Mutating a minibinder against ribosomal protein S18-alanine N-acetyltransferase

The binder covered a chemically mixed surface on the bacterial ribosomal protein S18-alanine N-acetyltransferase, running across several strands, the loops around them and a neighbouring helix, where hydrophobic side chains sat among acidic and basic ones. All structures and outcomes here were computed by structure prediction, and none was measured.

Target sequence: MRRRHVAEVLPIEHASYPRPWTAGVFHSEIEMMRRGERHYLIARDGNEIVGYGGVMFVVDDAHVTNIAVAARRQRQGIATRLLAELAWDAIDHGCVALTLEVRVSNTGAQALYREFGFVPAGVRKRYYENVEDAIVMWCNDLALPEYRDRLRELCPEVDR

Starting minibinder, 83 residues: GKEEIFEKYVKMFKKFLDNVKDEISEEKRKEIFEEFVKRAEEHLKEMKEKGVSDEEFEEGIKQILKEFYVNKVLAALGRLPRA

Backbone model:
Amino acid sequence: MRRRHVAEVLPIEHASYPRPWTAGVFHSEIEMMRRGERHYLIARDGNEIVGYGGVMFVVDDAHVTNIAVAARRQRQGIATRLLAELAWDAIDHGCVALTLEVRVSNTGAQALYREFGFVPAGVRKRYYENVEDAIVMWCNDLALPEYRDRLRELCPEVDR
Amino acid sequence: GKEEIFEKYVKMFKKFLDNVKDEISEEKRKEIFEEFVKRAEEHLKEMKEKGVSDEEFEEGIKQILKEFYVNKVLAALGRLPRA
Repeated sequence: MRRRHVAEVLPIEHASYPRPWTAGVFHSEIEMMRRGERHYLIARDGNEIVGYGGVMFVVDDAHVTNIAVAARRQRQGIATRLLAELAWDAIDHGCVALTLEVRVSNTGAQALYREFGFVPAGVRKRYYENVEDAIVMWCNDLALPEYRDRLRELCPEVDR
Repeated sequence: GKEEIFEKYVKMFKKFLDNVKDEISEEKRKEIFEEFVKRAEEHLKEMKEKGVSDEEFEEGIKQILKEFYVNKVLAALGRLPRA
């Protein structure tokens, strides 16, 4: 993700999150990416941005911050590919684990994360908008060679 | 030793806070830093009393830093993770 992409990312952001990030927040996050503290990707279909996602690097963990796909493009493997690329980038960064928070109501995202080897590890009460709980999920196998085989099975089109 | 590990992680957390100086006030950054240092000192005292390994101490202080970054720094930025 670069600053020039933010204008096309914002419509997806506004459709995906009830409290969307501003353009200013995305620009700040892109600056943190230059310092190696963040990593944000875009998904394209031709010239069109159809999704995005990112991770935060905290010591040897990667925290998945967001994964969003345009509503018309959902259930076409875009989120799977974004998560696979972020997992490979976290491995390349030297991370030993991935972690995330996901809405208890978002059963589709939870199913995707379980396929990637995430397991529930806790609950954050009223994490979303002070009303909805988050499930905390962890994948602790990131450094294992077997996890690379899992990524290749889940998303063979990622060249790693 | 544990003291060297403690100093390493305190310095690392200070750098994380310095990197957001234009977005989080000096007053709030100082508050977050002091809370982290207090929690890390409590952990150091506890782990020395229990006689745990340096590796076990380090895993604990690393976890404290990660928790403070997400729950204090990202919260103050309005950027809590939302996968």

In the starting model, the binder's third helix lay across target M56 and the stretch from V58 to D61. Its first helix and the following loop reached target S28, R35 and E37, while its C-terminal tail ran past target W21 and Y127 to meet the backbone of T65. Each new design was made from the best so far, called the working design here, and compared with it.

The first design carried F16S/V70F. Binder F16, in the first helix, had no steady contact with the target, and V70, in the third, only grazed target H63. The pair came out ahead in the prediction and became the working design. S16 just brushed target E37, but F70 packed against target H63, E101, R124 and Y127. Binder V20 also settled against target M32, and L65 and K66 against target V59. The aromatic ring probably filled space that valine could not reach, although this comparison did not separate the two mutations.

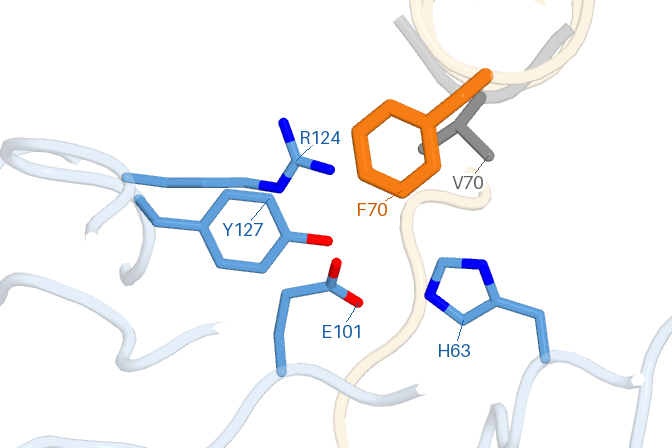
V70F is shown with the old side chain in gray, the new one in orange, and target H63, E101, R124 and Y127 in blue. Throughout, dashed lines are the polar contacts of just the one model drawn; the text goes by what most predictions agree on, which may be fewer bonds.

N19E changed a first-helix asparagine that rested against target R35 and E37, making a backbone hydrogen bond with the former and a hydrogen bond with the latter. This design fell far behind in the prediction and was dropped. E19 still touched both residues, but the hydrogen bonds were gone and its negative charge sat close to E37. Trading a neutral hydrogen-bond donor for a repelling carboxylate was the likely cost.

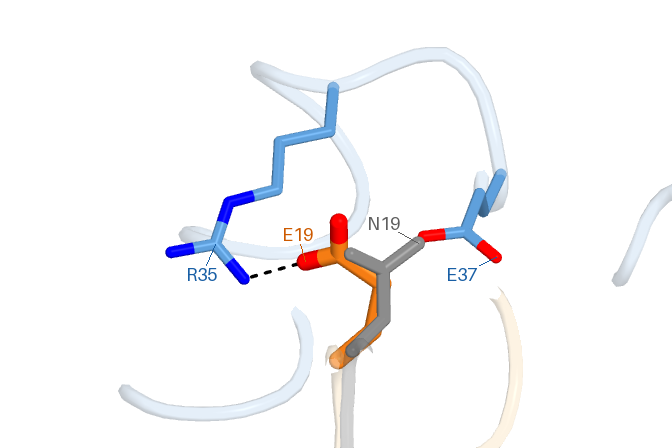
N19E is shown beside target R35 and E37.

P81I/R82M altered the tail. Binder P81 lay against target H63 and made a backbone hydrogen bond to Y127. R82 formed a salt bridge with target E13, packed against Y17 and W21, hydrogen-bonded to N66 and paired its backbone with that of T65. The prediction put this design far behind, and it was not kept. The binder could no longer be placed with confidence, so there were no new contacts to read. Losing proline's rigidity, arginine's polar interactions or both could have unseated the tail.

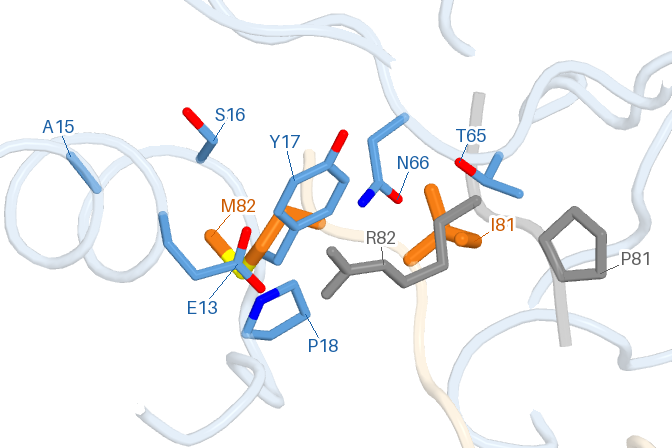
P81I/R82M is laid onto the working design's pose, near target E13, Y17, T65 and N66.

Next came N19D/F70Y, replacing the asparagine bonded to target R35 and E37 and the ring that sat among target H63, E101, R124 and Y127. It came out behind in the prediction, leaving the working design unchanged. D19 gained a salt bridge to target R35 and touched M32, but again put an acid near E37. Y70 had different partners from phenylalanine, hydrogen-bonding to target D61 and lying against T99 and W138. Either the repulsion or the relocated ring may have outweighed the new interactions.

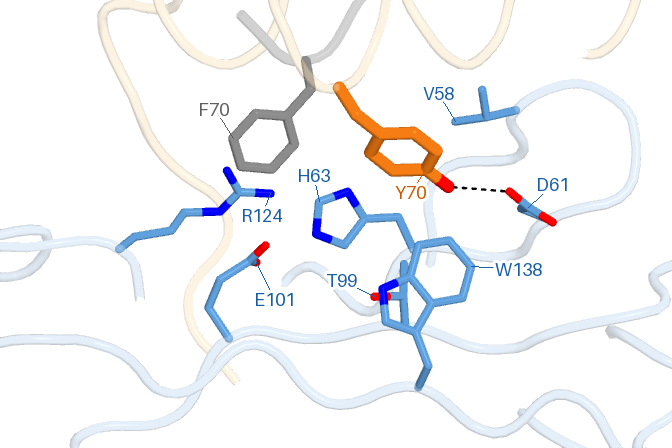
F70Y is shown with target D61, H63, T99, E101, R124 and W138.

M12G/L65A/K66R changed the residues around target V59. Binder M12, in the first helix, touched it lightly, and L65, in the third, packed against it. K66 lay along target V58, V59 and D61 and formed salt bridges with D60 and D61. The result was far behind in the prediction and was discarded, with no reliable placement of the binder. Arginine kept the charge but changed its geometry, while glycine and alanine removed hydrophobic bulk and glycine may have loosened its helix. Any of these could have contributed.

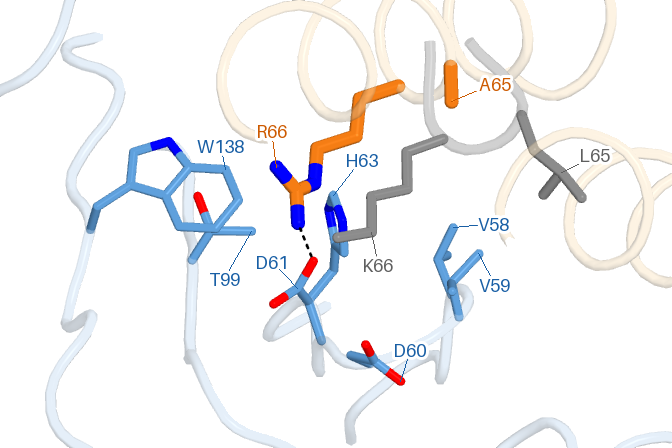
L65A and K66R are shown with target V58, V59, D60 and D61.

F70A, on its own, removed the ring that contacted target H63, E101, R124 and Y127. In the prediction it landed far behind, so F70 stayed. Alanine made only glancing contact with H63 and Y127, and the backbone hydrogen bond from binder P81 shifted from target Y127 to Y128. This supported the idea that the site needed a large side chain, and that F70 had contributed to the earlier gain.

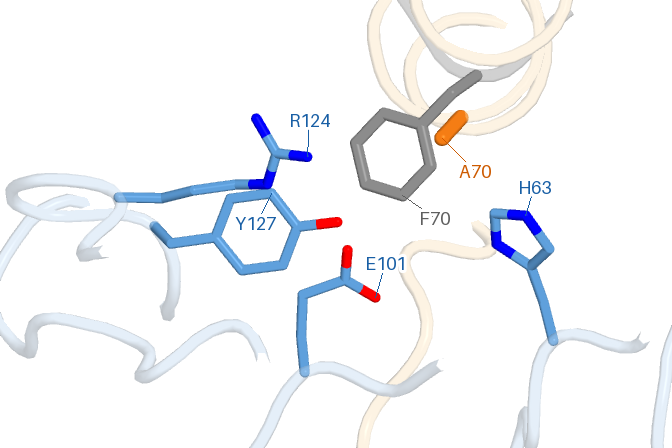
F70A is shown among target H63, E101, R124 and Y127.

L74I swapped a third-helix leucine resting on target M56 for its isomer. The design came out about level in the prediction and was not adopted. I74 rested on M56 too, and binder R82 added a backbone hydrogen bond to target Y17. The flexible methionine apparently accommodated either branching pattern.

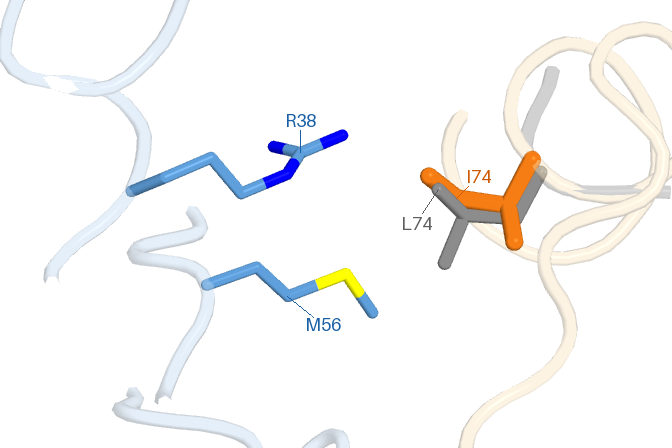
L74I is shown next to target R38 and M56.

K66Y/G78V/R82T replaced the lysine paired with target D60 and D61, a loop glycine that skimmed target W21, and the arginine that reached target E13, Y17 and W21. It trailed far behind in the prediction and was set aside. No dependable binding arrangement emerged. Removing positive charge opposite separate acidic sites was a plausible cause, though valine might also have restricted the loop's backbone.

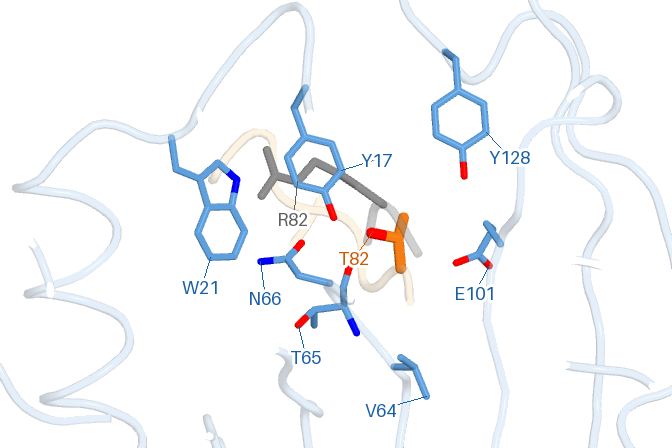
R82T is overlaid on the working design's pose, with target Y17, W21, T65 and N66.

R82M then appeared alone, changing the tail residue that bridged to target E13, bonded to N66 and lay against Y17 and W21. It too came out far behind in the prediction, and R82 was retained. This single mutation was enough to leave the binder's position uncertain. Methionine is long and can pack against aromatic rings, so the missing ingredient was probably arginine's charged, hydrogen-bonding guanidinium group.

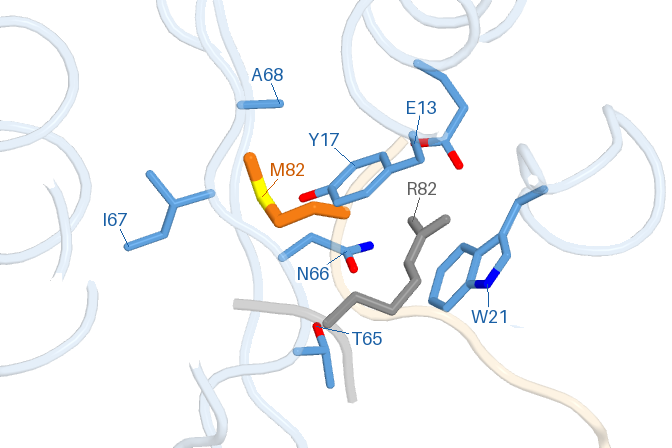
R82M is placed on the working design's pose, beside target E13, Y17, W21, T65 and N66.

R79K changed the tail's other arginine, which packed against target W21, V25 and E29, hydrogen-bonded to S28 and formed a salt bridge with E29. The prediction placed it behind the working design, which stood. Lysine preserved all of those contacts except the one with W21, and elsewhere binder V20 left target M32. Arginine's flat end group may have suited the tryptophan ring better, which would explain why conserving the charge was not enough.

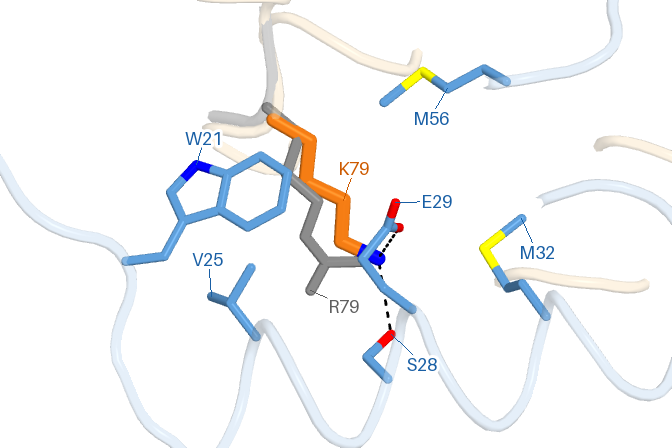
R79K is shown with target W21, V25, S28 and E29.

K66L put a hydrophobic residue in place of the lysine that ran along target V58 and V59 to pair with D60 and D61. This design ended far behind in the prediction and was dropped. Leucine kept only the packing against V58, and binder F70 lost contact with target E101 and R124. A new salt bridge from binder K62 to target D61 did not make up the difference. Lysine seemed to do two jobs here, with its carbon chain covering the valines and its amine meeting the aspartates.

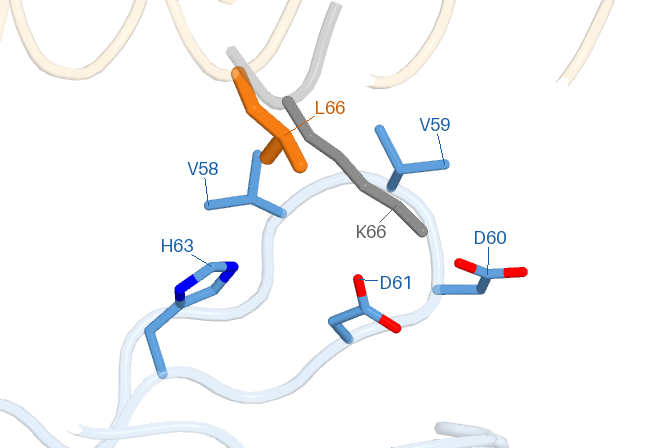
K66L is shown against target V58, V59, D60 and D61.

In F6H/K21R/L74A, neither F6 in the first helix nor K21 in the following loop had a steady target contact, while L74 lay on target M56. The combination came out far behind in the prediction and was not carried forward. H6 remained off the interface, R21 brought its positive charge near target R35, and A74 no longer reached M56. Lost packing and repulsion were both plausible causes, as was an effect of H6 on the binder's own fold.

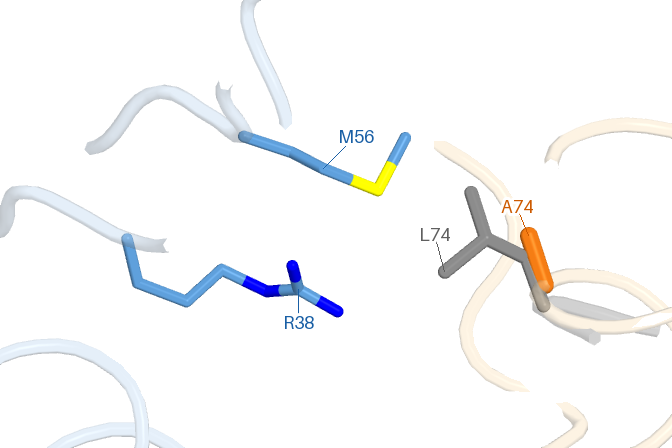
L74A is shown near target R38 and M56.

K66M/R82I placed uncharged side chains where the binder had salt bridges to target D60 and D61 and to target E13. The prediction left it far behind, without a trustworthy model of the complex, and the working design stayed. That agreed with the single mutations at both positions, where hydrophobic residues had not stood in for the basic ones.

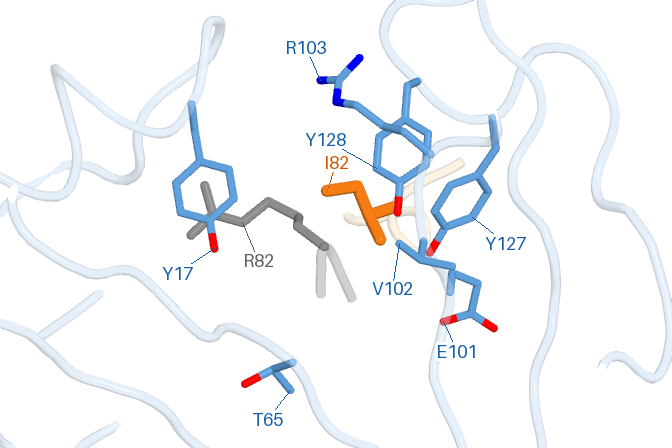
R82I is laid onto the working design's pose, with target Y17, T65, E101, Y127 and Y128.

L80Y changed a tail leucine that leaned on target Y127. It came out ahead in the prediction, and the working design now carried F16S/V70F/L80Y. Y80 leaned on the same tyrosine, while binder E23 gained packing against target M32 and R79 lost its packing against target E29. A broader, ring-to-ring contact may have helped, although the unchanged partner left the reason uncertain.

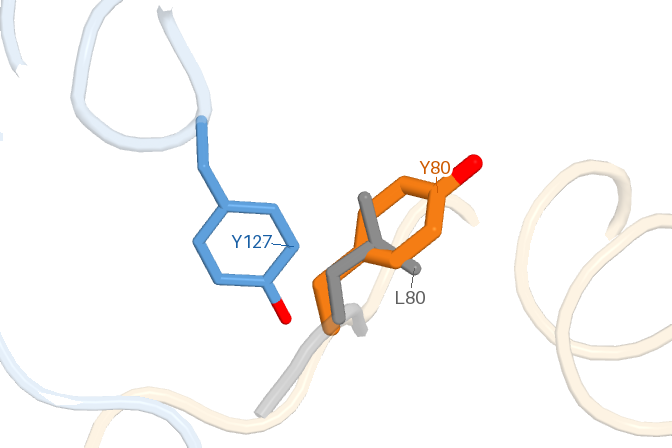
L80Y is shown beside target Y127.

K15N/L65I/L74I altered a first-helix lysine that brushed target E37 and the leucines on target V59 and M56. The prediction had it roughly even with the working design, so it was not kept. Each new residue kept its predecessor's contact, although binder E23 lost touch with target M32 and F70 with target Y127. Both leucine sites appeared to tolerate a hydrophobic residue of the same size.

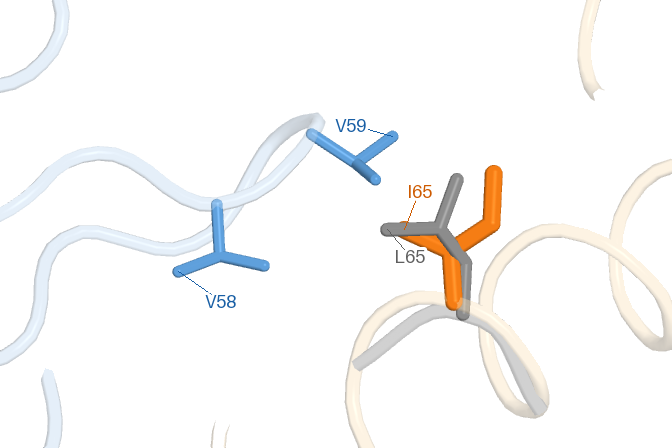
L65I is shown with target V58 and V59.

V20A shortened a residue at the end of the first helix that packed against target M32. It made little difference in the prediction, and V20 stayed. Alanine only skimmed target M32 and R35, while binder R79 regained its packing on target E29. The valine's contact was probably a minor one, or its loss was offset elsewhere.

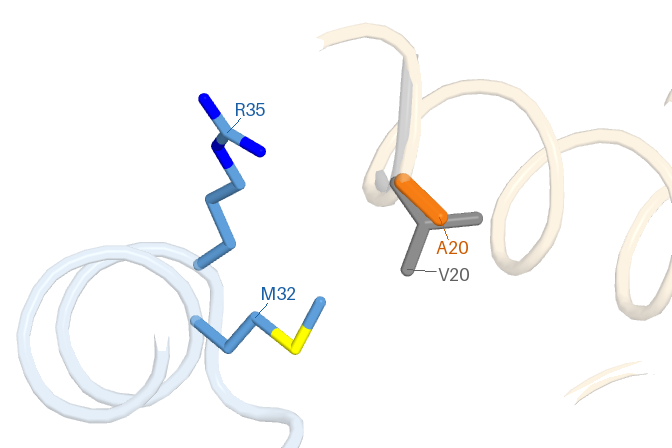
V20A is shown near target M32 and R35.

K14E/E23D/L65I changed a first-helix lysine with no steady target contact, a loop glutamate that hydrogen-bonded to target S28 and touched M32, and the leucine on target V59. This design came out ahead in the prediction and became the working design. E14 stayed off the interface, and D23 and I65 kept the same partners as before. Elsewhere, binder R79 picked up packing on target W21, A83 lost it on target L100, and D22 came near the like charge of target E31. These contacts did not clearly explain the gain, and no single mutation could be credited.

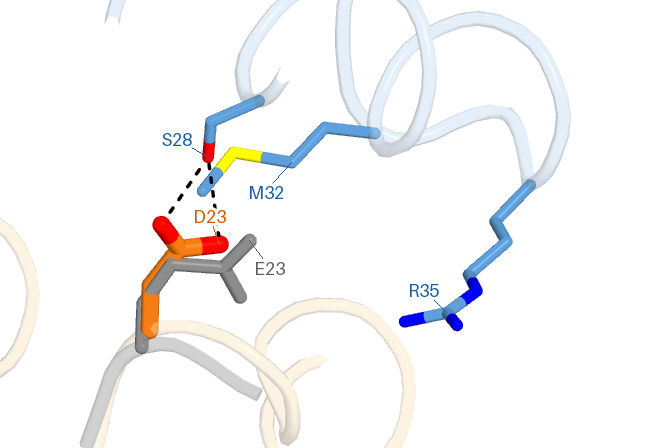
E23D is shown with target S28, M32 and R35.

That design, carrying K14E/F16S/E23D/L65I/V70F/L80Y, was the best overall. It came out far ahead of the starting design in the prediction, with a confidently modelled interface.

Final sequence: GKEEIFEKYVKMFEKSLDNVKDDISEEKRKEIFEEFVKRAEEHLKEMKEKGVSDEEFEEGIKQIIKEFYFNKVLAALGRYPRA

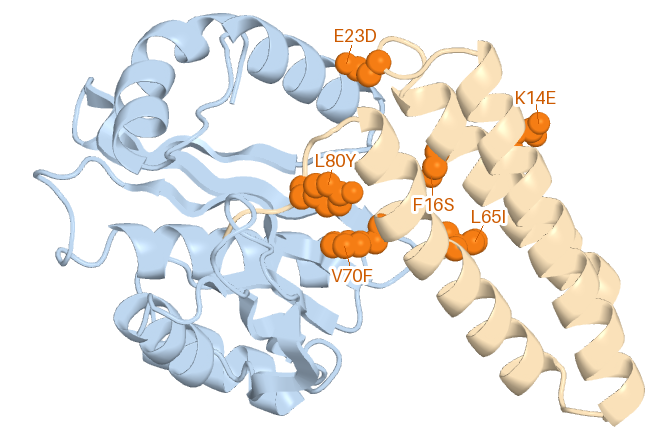
The whole final complex is shown with the target in pale blue, the binder in pale orange and the side chains that differ from the start as orange spheres.

For this target, the predictions favored a binder anchored by its tail and third helix, and the clearest evidence came from single mutations. They favored arginine at binder position 82 against target E13, Y17 and W21, arginine over lysine at 79 beside target W21 and E29, and lysine at 66 facing target D60 and D61. They also favored aromatic rings around target Y127, with tyrosine at 80 and phenylalanine at 70, the latter also covering target H63 and R124. In the first helix, a neutral, hydrogen-bonding asparagine at 19 suited target R35 and E37.

There was more freedom at binder positions 65 and 74, where leucine or isoleucine could cover target V59 and M56, and at 20, which tolerated alanine. The predictions disfavored an acid at 19, uncharged replacements at 66 or 82, and a small side chain at 70. Trimming 65 or 74 to alanine also looked worth avoiding, though those mutations were seen only alongside others.